Nanobody variants against a Eubacteriales polyketide cyclase

The target was a polyketide cyclase from Eubacteriales, or possibly one domain of it.

Target sequence: MESMQKEIAKAFLQGVVTDKVREVYDLYTLPDFKHHNGFFSGDRESLLQGMIQSNEMFPNKKLTIKLAVAESPYVTVFSHVQITEGKEAAVVHIYRFKGEKIAEMWDISQEVSKDSPNKNGVF

The starting binder was a 121-residue nanobody (VHH): EVQLVESGGRLVRTGGSLRLSCAASGRTSSSYDFGWFRQAPGKEREVVAAIRSHDGSTWHADFVKGRFTISRDNAKNTVYLQMNSLKPEDTAVYYCAAGRIFAIYEFFNYWGQGTQVTVSS

Computed backbone of the complex, before any changes:
């Protein structure tokens, strides 16, 4: 169960930054899927439309998964996202599963800055 | 609620320059990120440039790099698009948009009505 949920979370994340976003959204999320990103209204459709618009605006995003851990029904994924040249972020997504479907999501991000005093970087 | 009003679109000759303005008003409008988009007849809307509110960093599409510059006057709550070396291909309706730019979910909730830019041969 945890291994399958982890693989679904990874597949969902890789898919939502591509032209497959509606496909993976429909395949892997529940009809009542909700999220906790404070810049959206929290409903399933508002996030999907945001993802579609983002992919149109930045069609060459690159998402690299750095870490994924699972403790059912939760999966946490730590990712590097290159939005475009010179614009990068570290993002953590937390998914709550119901079986093999995503029921709920949280996300937290930090922009990668070259001016950081931290010599270990963000990753 | 944020309201956006674009201005400055007009007819210009190839090689000319033009500055578009986007006046923003409404609650917390000073805290939003901004973008300029354009749409030519029969084509999809495309992003031209964007500016982040928290650090003023900018991004420009490759097809306008070196020619267009987005900027912001925080005191006037106004976003600009300086367009130089204009080409007929730049003919489009230009839209100002406001929202949040973050890692994976770039989202623009508020849009202006658009301003027409026409570049003649």
């Amino acid at each position: 169960m945890e291994s399958m949920q982890k693989e679904i979370a990874k597949a969902f994340l890789q898919g939502v930054v591509t032209d497959k976003v509606r496909e993976v959204y429909d395949l892997y999320t529940l009809p009542d899927f909700k999220h906790h990103n404070g810049f959206f209204s929290g409903d399933r459709e508002s996030l999907l439309q945001g993802m579609i618009q983002s992919n149109e605006m930045f069609p060459n995003k690159k998402l690299t998964i750095k870490l994924a851990v699972a403790e059912s029904p939760y999966v946490t994924v730590f990712s590097h996202v290159q939005i475009t040249e010179g614009k990068e972020a570290a993002v953590v997504h937390i998914y709550r599963f119901k079986g093999e479907k995503i029921a709920e999501m949280w996300d937290i991000s930090q922009e990668v800055s070259k001016d950081s005093p931290n010599k270990n970087g963000v990753f | 609620e944020v309201q956006l009003v674009e201005s400055g679109g007009r007819l210009v000759r190839t090689g000319g320059s033009l500055r578009l303005s986007c006046a923003a008003s409404g609650r917390t409008s000073s805290s939003y990120d901004f973008g300029w988009f354009r749409q030519a007849p029969g084509k999809e809307r495309e992003v031209v440039a964007a500016i982040r509110s928290h650090d003023g960093s900018t991004w420009h599409a490759d097809f306008v790099k070196g020619r267009f510059t987005i900027s912001r006057d925080n005191a006037k709550n106004t976003v600009y698009l300086q367009m130089n070396s204009l080409k007929p291909e730049d003919t489009a309706v230009y839209y100002c948009a406001a929202g949040r730019i973050f890692a994976i979910y770039e989202f623009f909730n508020y849009w202006g009505q658009g301003t027409q830019v026409t570049v003649s041969s």

The site on the target comprised helix residues (L13, V17, L47, G50, M51, Q53, S54, M57), strand residues (L63, V81, I83, K87, A89, V91, H93, M105, D107, S109, E111) and loop residues (N37, F39, F40, F58, K61). Numbering is sequential along each chain and follows no antibody scheme.

All structures and binding changes were computed, not measured. Each variant was made from the best design so far, called the reference, and compared with it.

The R52F variant altered CDR2 of the starting design, which had no reliably predicted pose and so no assignable contacts for R52. Predicted binding was greatly enhanced, and the variant became the reference. The new F52 lay against target F58. Replacing a flexible, charged side chain with an aromatic ring probably gave the loop a hydrophobic contact to settle on.

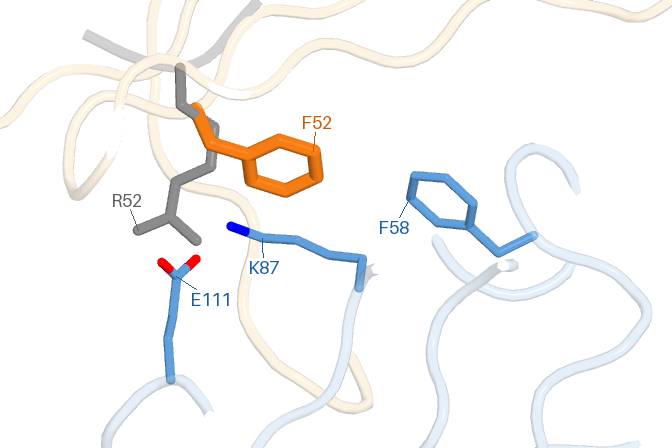
R52F is shown with the old side chain in gray, the new one in orange, and target F58, K87 and E111 in blue. In every panel, a dashed line is a polar contact in that particular model; only those that persist from model to model count as bonds in the text.

I101V/Y105R/F107T changed CDR3. In the reference, I101 touched target F58 and F107 touched target F40, while Y105 sat among target F40, L47, G50 and M51 and hydrogen-bonded to target D107. Modelled binding moved sharply downward, and the reference was kept. V101 now met target I83 and K87, and T107 had no lasting partner. R105 kept the tyrosine's packing partners but bonded to target H35 instead of D107. Removing aromatic rings from a largely hydrophobic patch may have been costly, though no single mutation could be blamed.

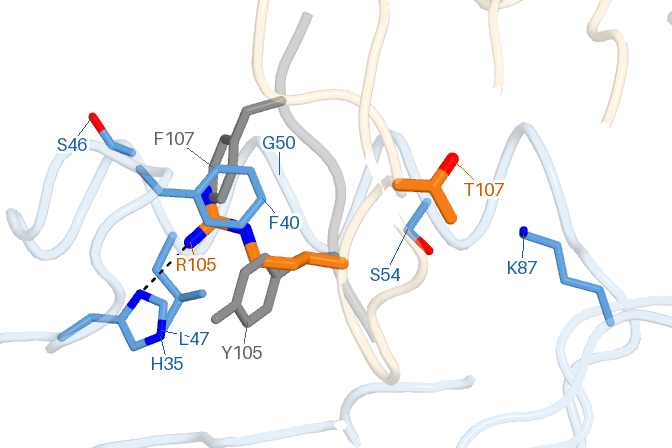
Y105R and F107T are shown with target H35, F40, L47 and G50.

D55Y replaced a CDR2 aspartate that had no consistent contact with the target. The variant was predicted to be a much weaker binder than the reference. Y55 lay against target S113 and K114 and hydrogen-bonded to the target backbone from V112 to K114. Elsewhere, binder W59 lost target M57, and binder N109 lost its bond to the backbone of target F39. The new contacts may have come at the expense of more useful ones.

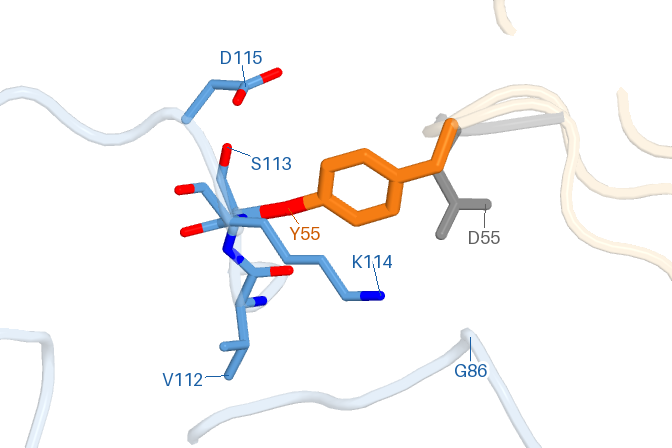
D55Y is shown near target V112, S113 and K114, with the old binder laid onto the new pose.

D55K put a positive charge in place of the same unengaged aspartate. Computed binding worsened greatly, so D55 stayed. K55 found no regular partner either, and the pose shifted, parting binder R100 from target F39 and binder E106 from target G50 and S54. Both substitutions at this position removed a negative charge, which suggested that the charge mattered even without a direct contact.

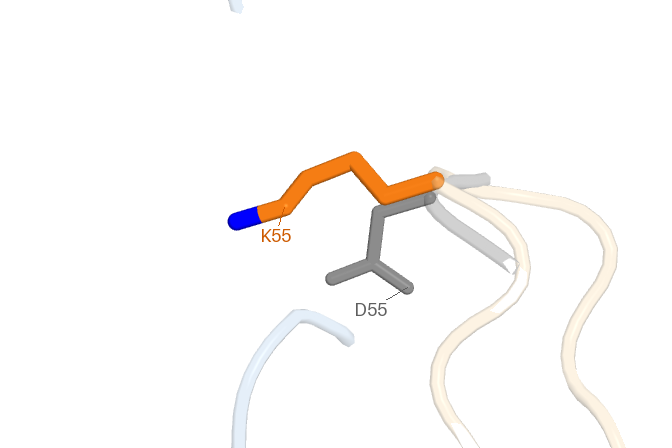
D55K is shown with the old binder laid onto the new pose and no target residue near enough to draw.

F52E/D55K/F107Y combined that lysine with changes to F52, which touched target F58, and F107, which touched target F40. The combination strongly destabilized the modelled complex and was dropped. E52 sat near the like charge of target E111, K55 only grazed target E111 and S113, and Y107 contacted target F40, Q49, G50 and Q53. Repulsion at E52 was a plausible cost, but D55K had already been harmful alone, and the effect of Y107 could not be separated.

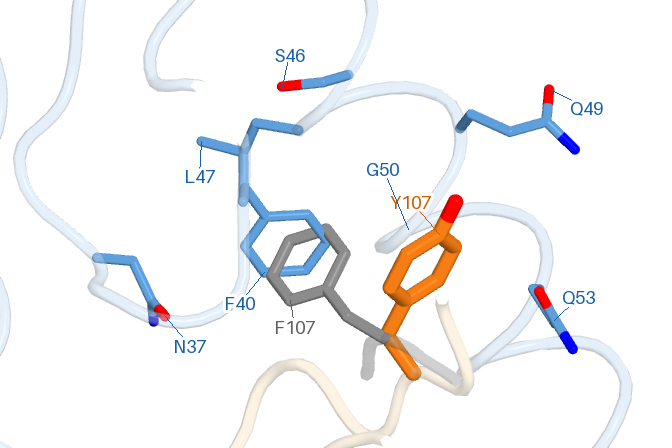
F107Y is shown with target F40, Q49, G50 and Q53.

A50L/I104H/Y105K spanned CDR2 and CDR3. Binder A50 had touched target M57, I104 had touched target V17 and V81, and Y105 had occupied its hydrophobic patch while bonding to target D107. The mutations badly hurt predicted binding and were not kept. The nanobody could no longer be placed with confidence, so there were no contacts to explain the result. Crowding at position 50 and the loss of hydrophobic packing in CDR3 were both possible causes.

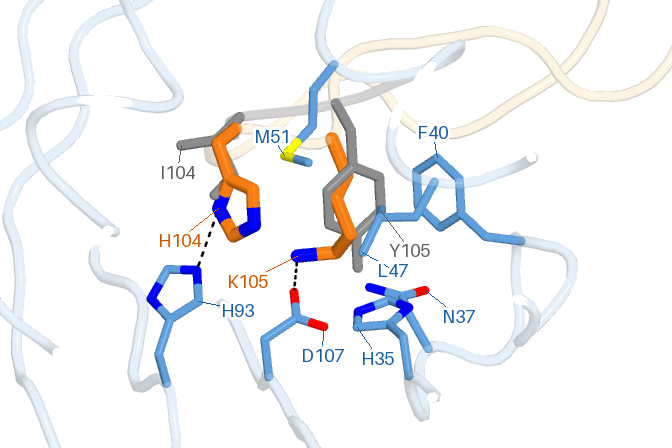
Y105K and I104H are shown with target F40, L47, M51, H93 and D107.

Y105L changed only the tyrosine that lay against target F40, L47, G50 and M51 and bonded to target D107. Predicted binding was greatly diminished, and Y105 was retained. Leucine still reached target F40, L47 and M51 but could not make the hydrogen bond, and binder E106 lost its backbone bond to target G50. Hydrophobicity alone seemed insufficient in a pocket that could engage both a ring and a hydroxyl.

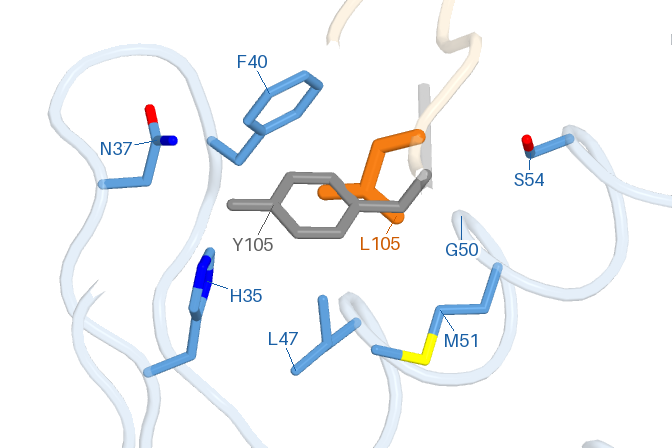
Y105L is shown with target F40, L47, G50 and M51.

H54S replaced a CDR2 histidine that made no persistent contact. Modelled binding moved upward, and R52F/H54S became the reference. Binder S54 hydrogen-bonded to target K87 and E111, and binder Y105 gained contact with target H35. The small hydroxyl side chain probably fitted beside these charged residues more easily than the imidazole ring had.

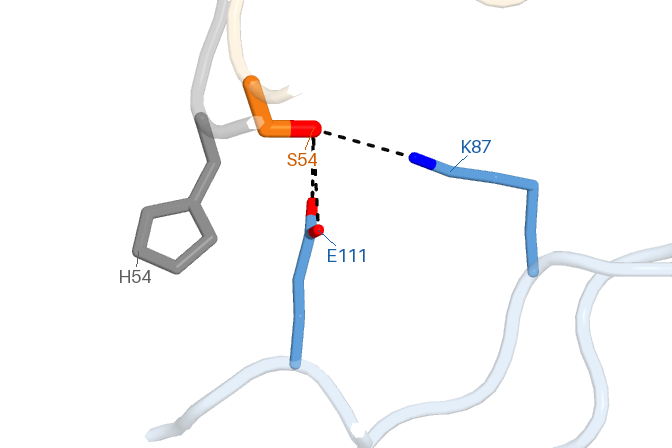
H54S is shown with target K87 and E111.

F52N removed the ring that, in the new reference, rested on target K87. The variant was expected to bind much more weakly, so F52 stayed. N52 only brushed that lysine, and binder F102 lost target N37, although Y105 gained target H93 and M105 in place of H35. Together with the arginine and glutamate results, this suggested that position 52 needed a broad nonpolar surface.

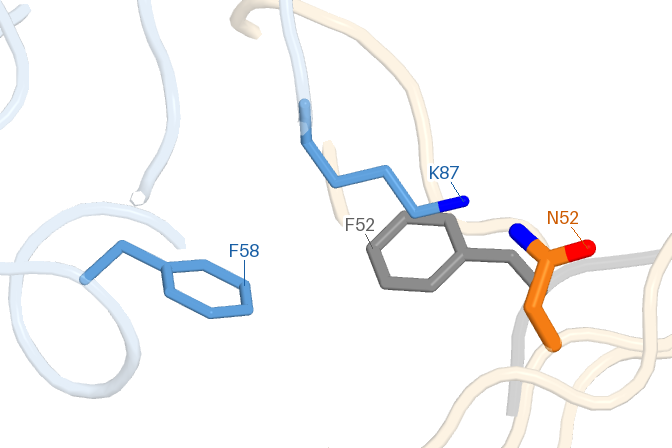
F52N is shown with target F58 and K87.

S54Y/I104H/Y105H altered the serine bonded to target K87 and E111, the isoleucine against target V17 and H93, and the tyrosine then bonded to target H35, N37 and D107. Computed binding worsened greatly, and the reference stood. Y54 touched target E111 without either of the serine's hydrogen bonds. H104 bonded to target H93 and H105 to target H35 and D107, but binder E106 lost its backbone bond to target G50. The histidines' polar contacts apparently did not offset the losses, though each mutation's share was unknown.

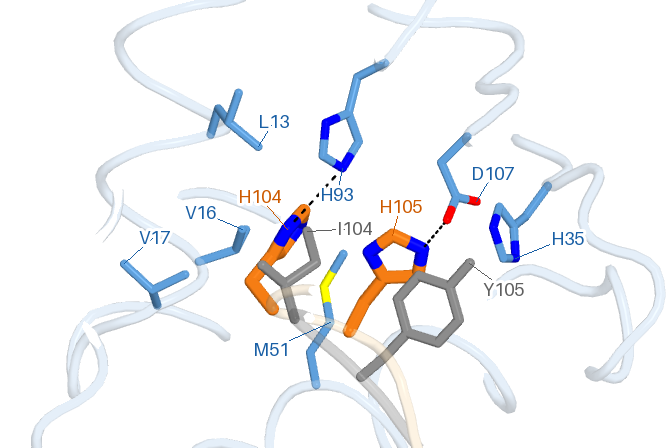
Y105H and I104H are shown with target V17, H35, M51, H93 and D107.

I104Q/E106V/F107I changed the residues around binder Y105. I104 had touched target V17 and H93, and F107 had touched target F40, S46 and L47. E106 had lain along target Q53 and S54, with a backbone bond to target G50. The combination stabilized the predicted complex and was carried into the reference. Q104 contacted target V17 and L63 and hydrogen-bonded to target H93. V106 kept the glutamate's contacts and added target M57, while I107 lay against target F39 and F40. A polar partner for the histidine and more nonpolar packing on the helix may both have contributed.

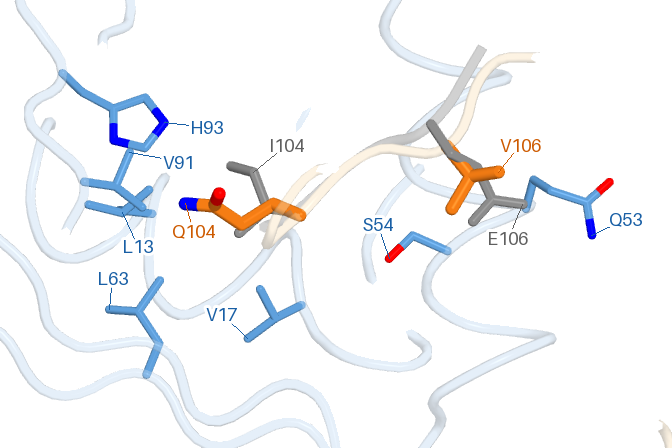
I104Q and E106V are shown with target V17, Q53, S54, L63 and H93.

Q104I/V106P/I107Y replaced the glutamine bonded to target H93, the valine bonded through its backbone to target G50, and the isoleucine on target F39 and F40. It hurt modelled binding severely and was set aside. I104 packed widely but made no hydrogen bond, Y107 kept the isoleucine's partners, and P106 touched target S54 and F58. Binder F102 came away from target N37, F39 and F40. Proline has no backbone NH to donate, which could explain the missing bond to target G50, but its effect was not isolated.

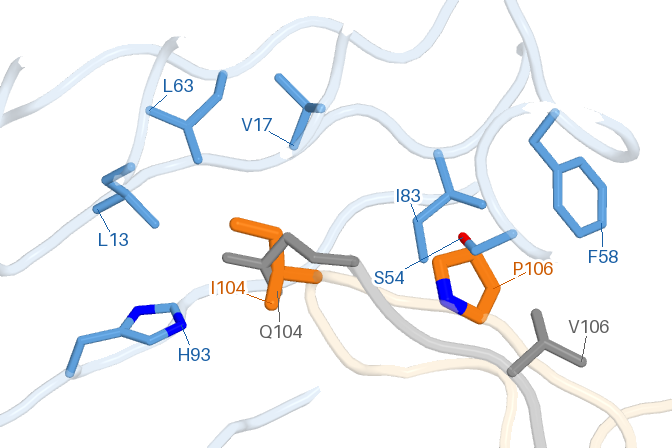
Q104I and V106P are shown with target L13, V17, S54, F58, L63 and H93.

V106Q changed just the valine that lay along target Q53, S54 and M57 and bonded to target G50. Predicted binding was greatly diminished, and V106 was kept. Q106 preserved all of those contacts, so they did not explain the drop. The cost may have been indirect, since binder Y32, F102 and Q104 lost target F39, N37 and L63, respectively. A compact, branched side chain perhaps supported the loop's shape better than a long polar one.

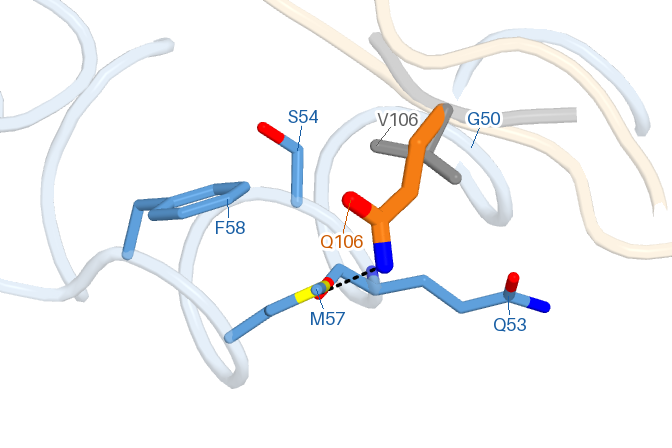
V106Q is shown with target G50, Q53, S54, M57 and F58.

Q104S shortened the side chain that reached target V17 and L63 and bonded to target H93. Modelled binding moved downward, and the reference was unchanged. S104 made only glancing contacts, including with target V17 and H93, and binder Y105 bonded to target N37 instead of H93. Serine was probably too short to fill the pocket or bond to the histidine.

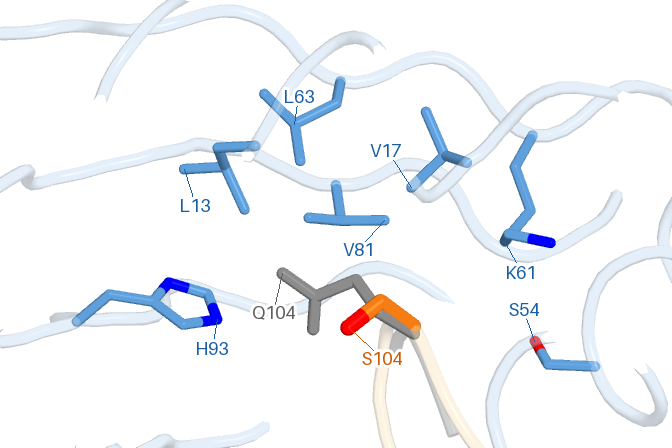
Q104S is shown with target V17, S54, K61, L63 and H93.

A103W enlarged a CDR3 alanine that sat against target V81 and I83. The variant was predicted to be by far the weaker binder and was not adopted. W103 also reached target L13, V17, L63, V91 and H93, but binder Q104 lost target V17 and L63, and binder F102 lost target F40. The indole appeared to take up space that its neighbor had used to better effect.

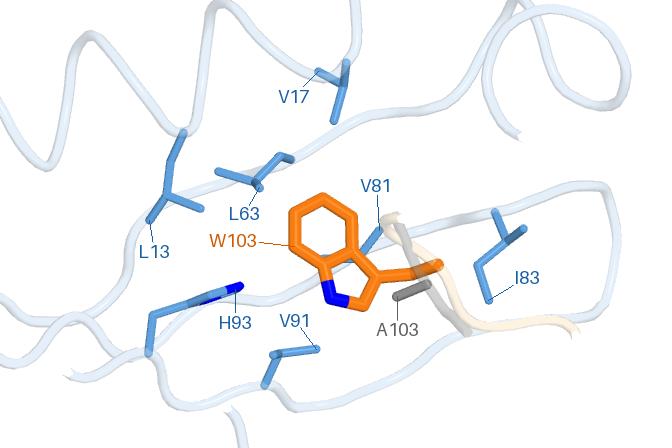
A103W is shown with target L13, V17, L63, V81, I83, V91 and H93.

The best design overall was R52F/H54S/I104Q/E106V/F107I. It had a confidently modelled interface and was predicted to bind far better than the starting nanobody.

Final sequence: EVQLVESGGRLVRTGGSLRLSCAASGRTSSSYDFGWFRQAPGKEREVVAAIFSSDGSTWHADFVKGRFTISRDNAKNTVYLQMNSLKPEDTAVYYCAAGRIFAQYVIFNYWGQGTQVTVSS

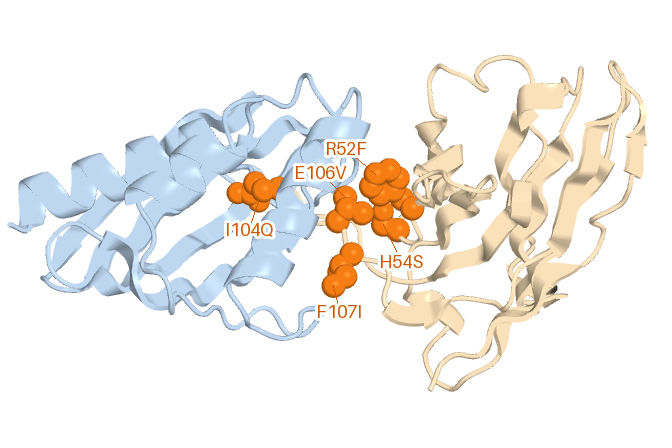
The whole final complex is shown with the target in pale blue, the binder in pale orange, and side chains that differ from the start as orange spheres.

The predictions favored an interface carried mainly by CDR3. They preferred a small residue at 103 against target V81 and I83, and a glutamine at 104, long enough to pack on target V17 and L63 while bonding to H93. Tyrosine was preferred at 105, with its ring among target F40, L47 and M51 and its hydroxyl near polar partners. Position 106 was best served by a compact nonpolar residue whose backbone could bond to target G50. Binder Y32, R100, F102, I107 and N109 gathered around the target loop bearing F39 and F40, although isoleucine at 107 was never tested alone.

In CDR2, the predictions favored an aromatic ring at 52, a small hydrogen-bonding residue at 54 for target K87 and E111, and aspartate at 55, which formed a salt bridge with target K87 in the best design. Binder V47, W59 and I101 covered the patch formed by target M57 and F58. The changes to avoid, by these predictions, were polar or charged residues at 52, loss of the aspartate at 55, bulk at 103, a short side chain at 104, replacement of Y105, and glutamine or possibly proline at 106. Larger side chains that gained contacts of their own tended to fare poorly when other binder residues lost theirs.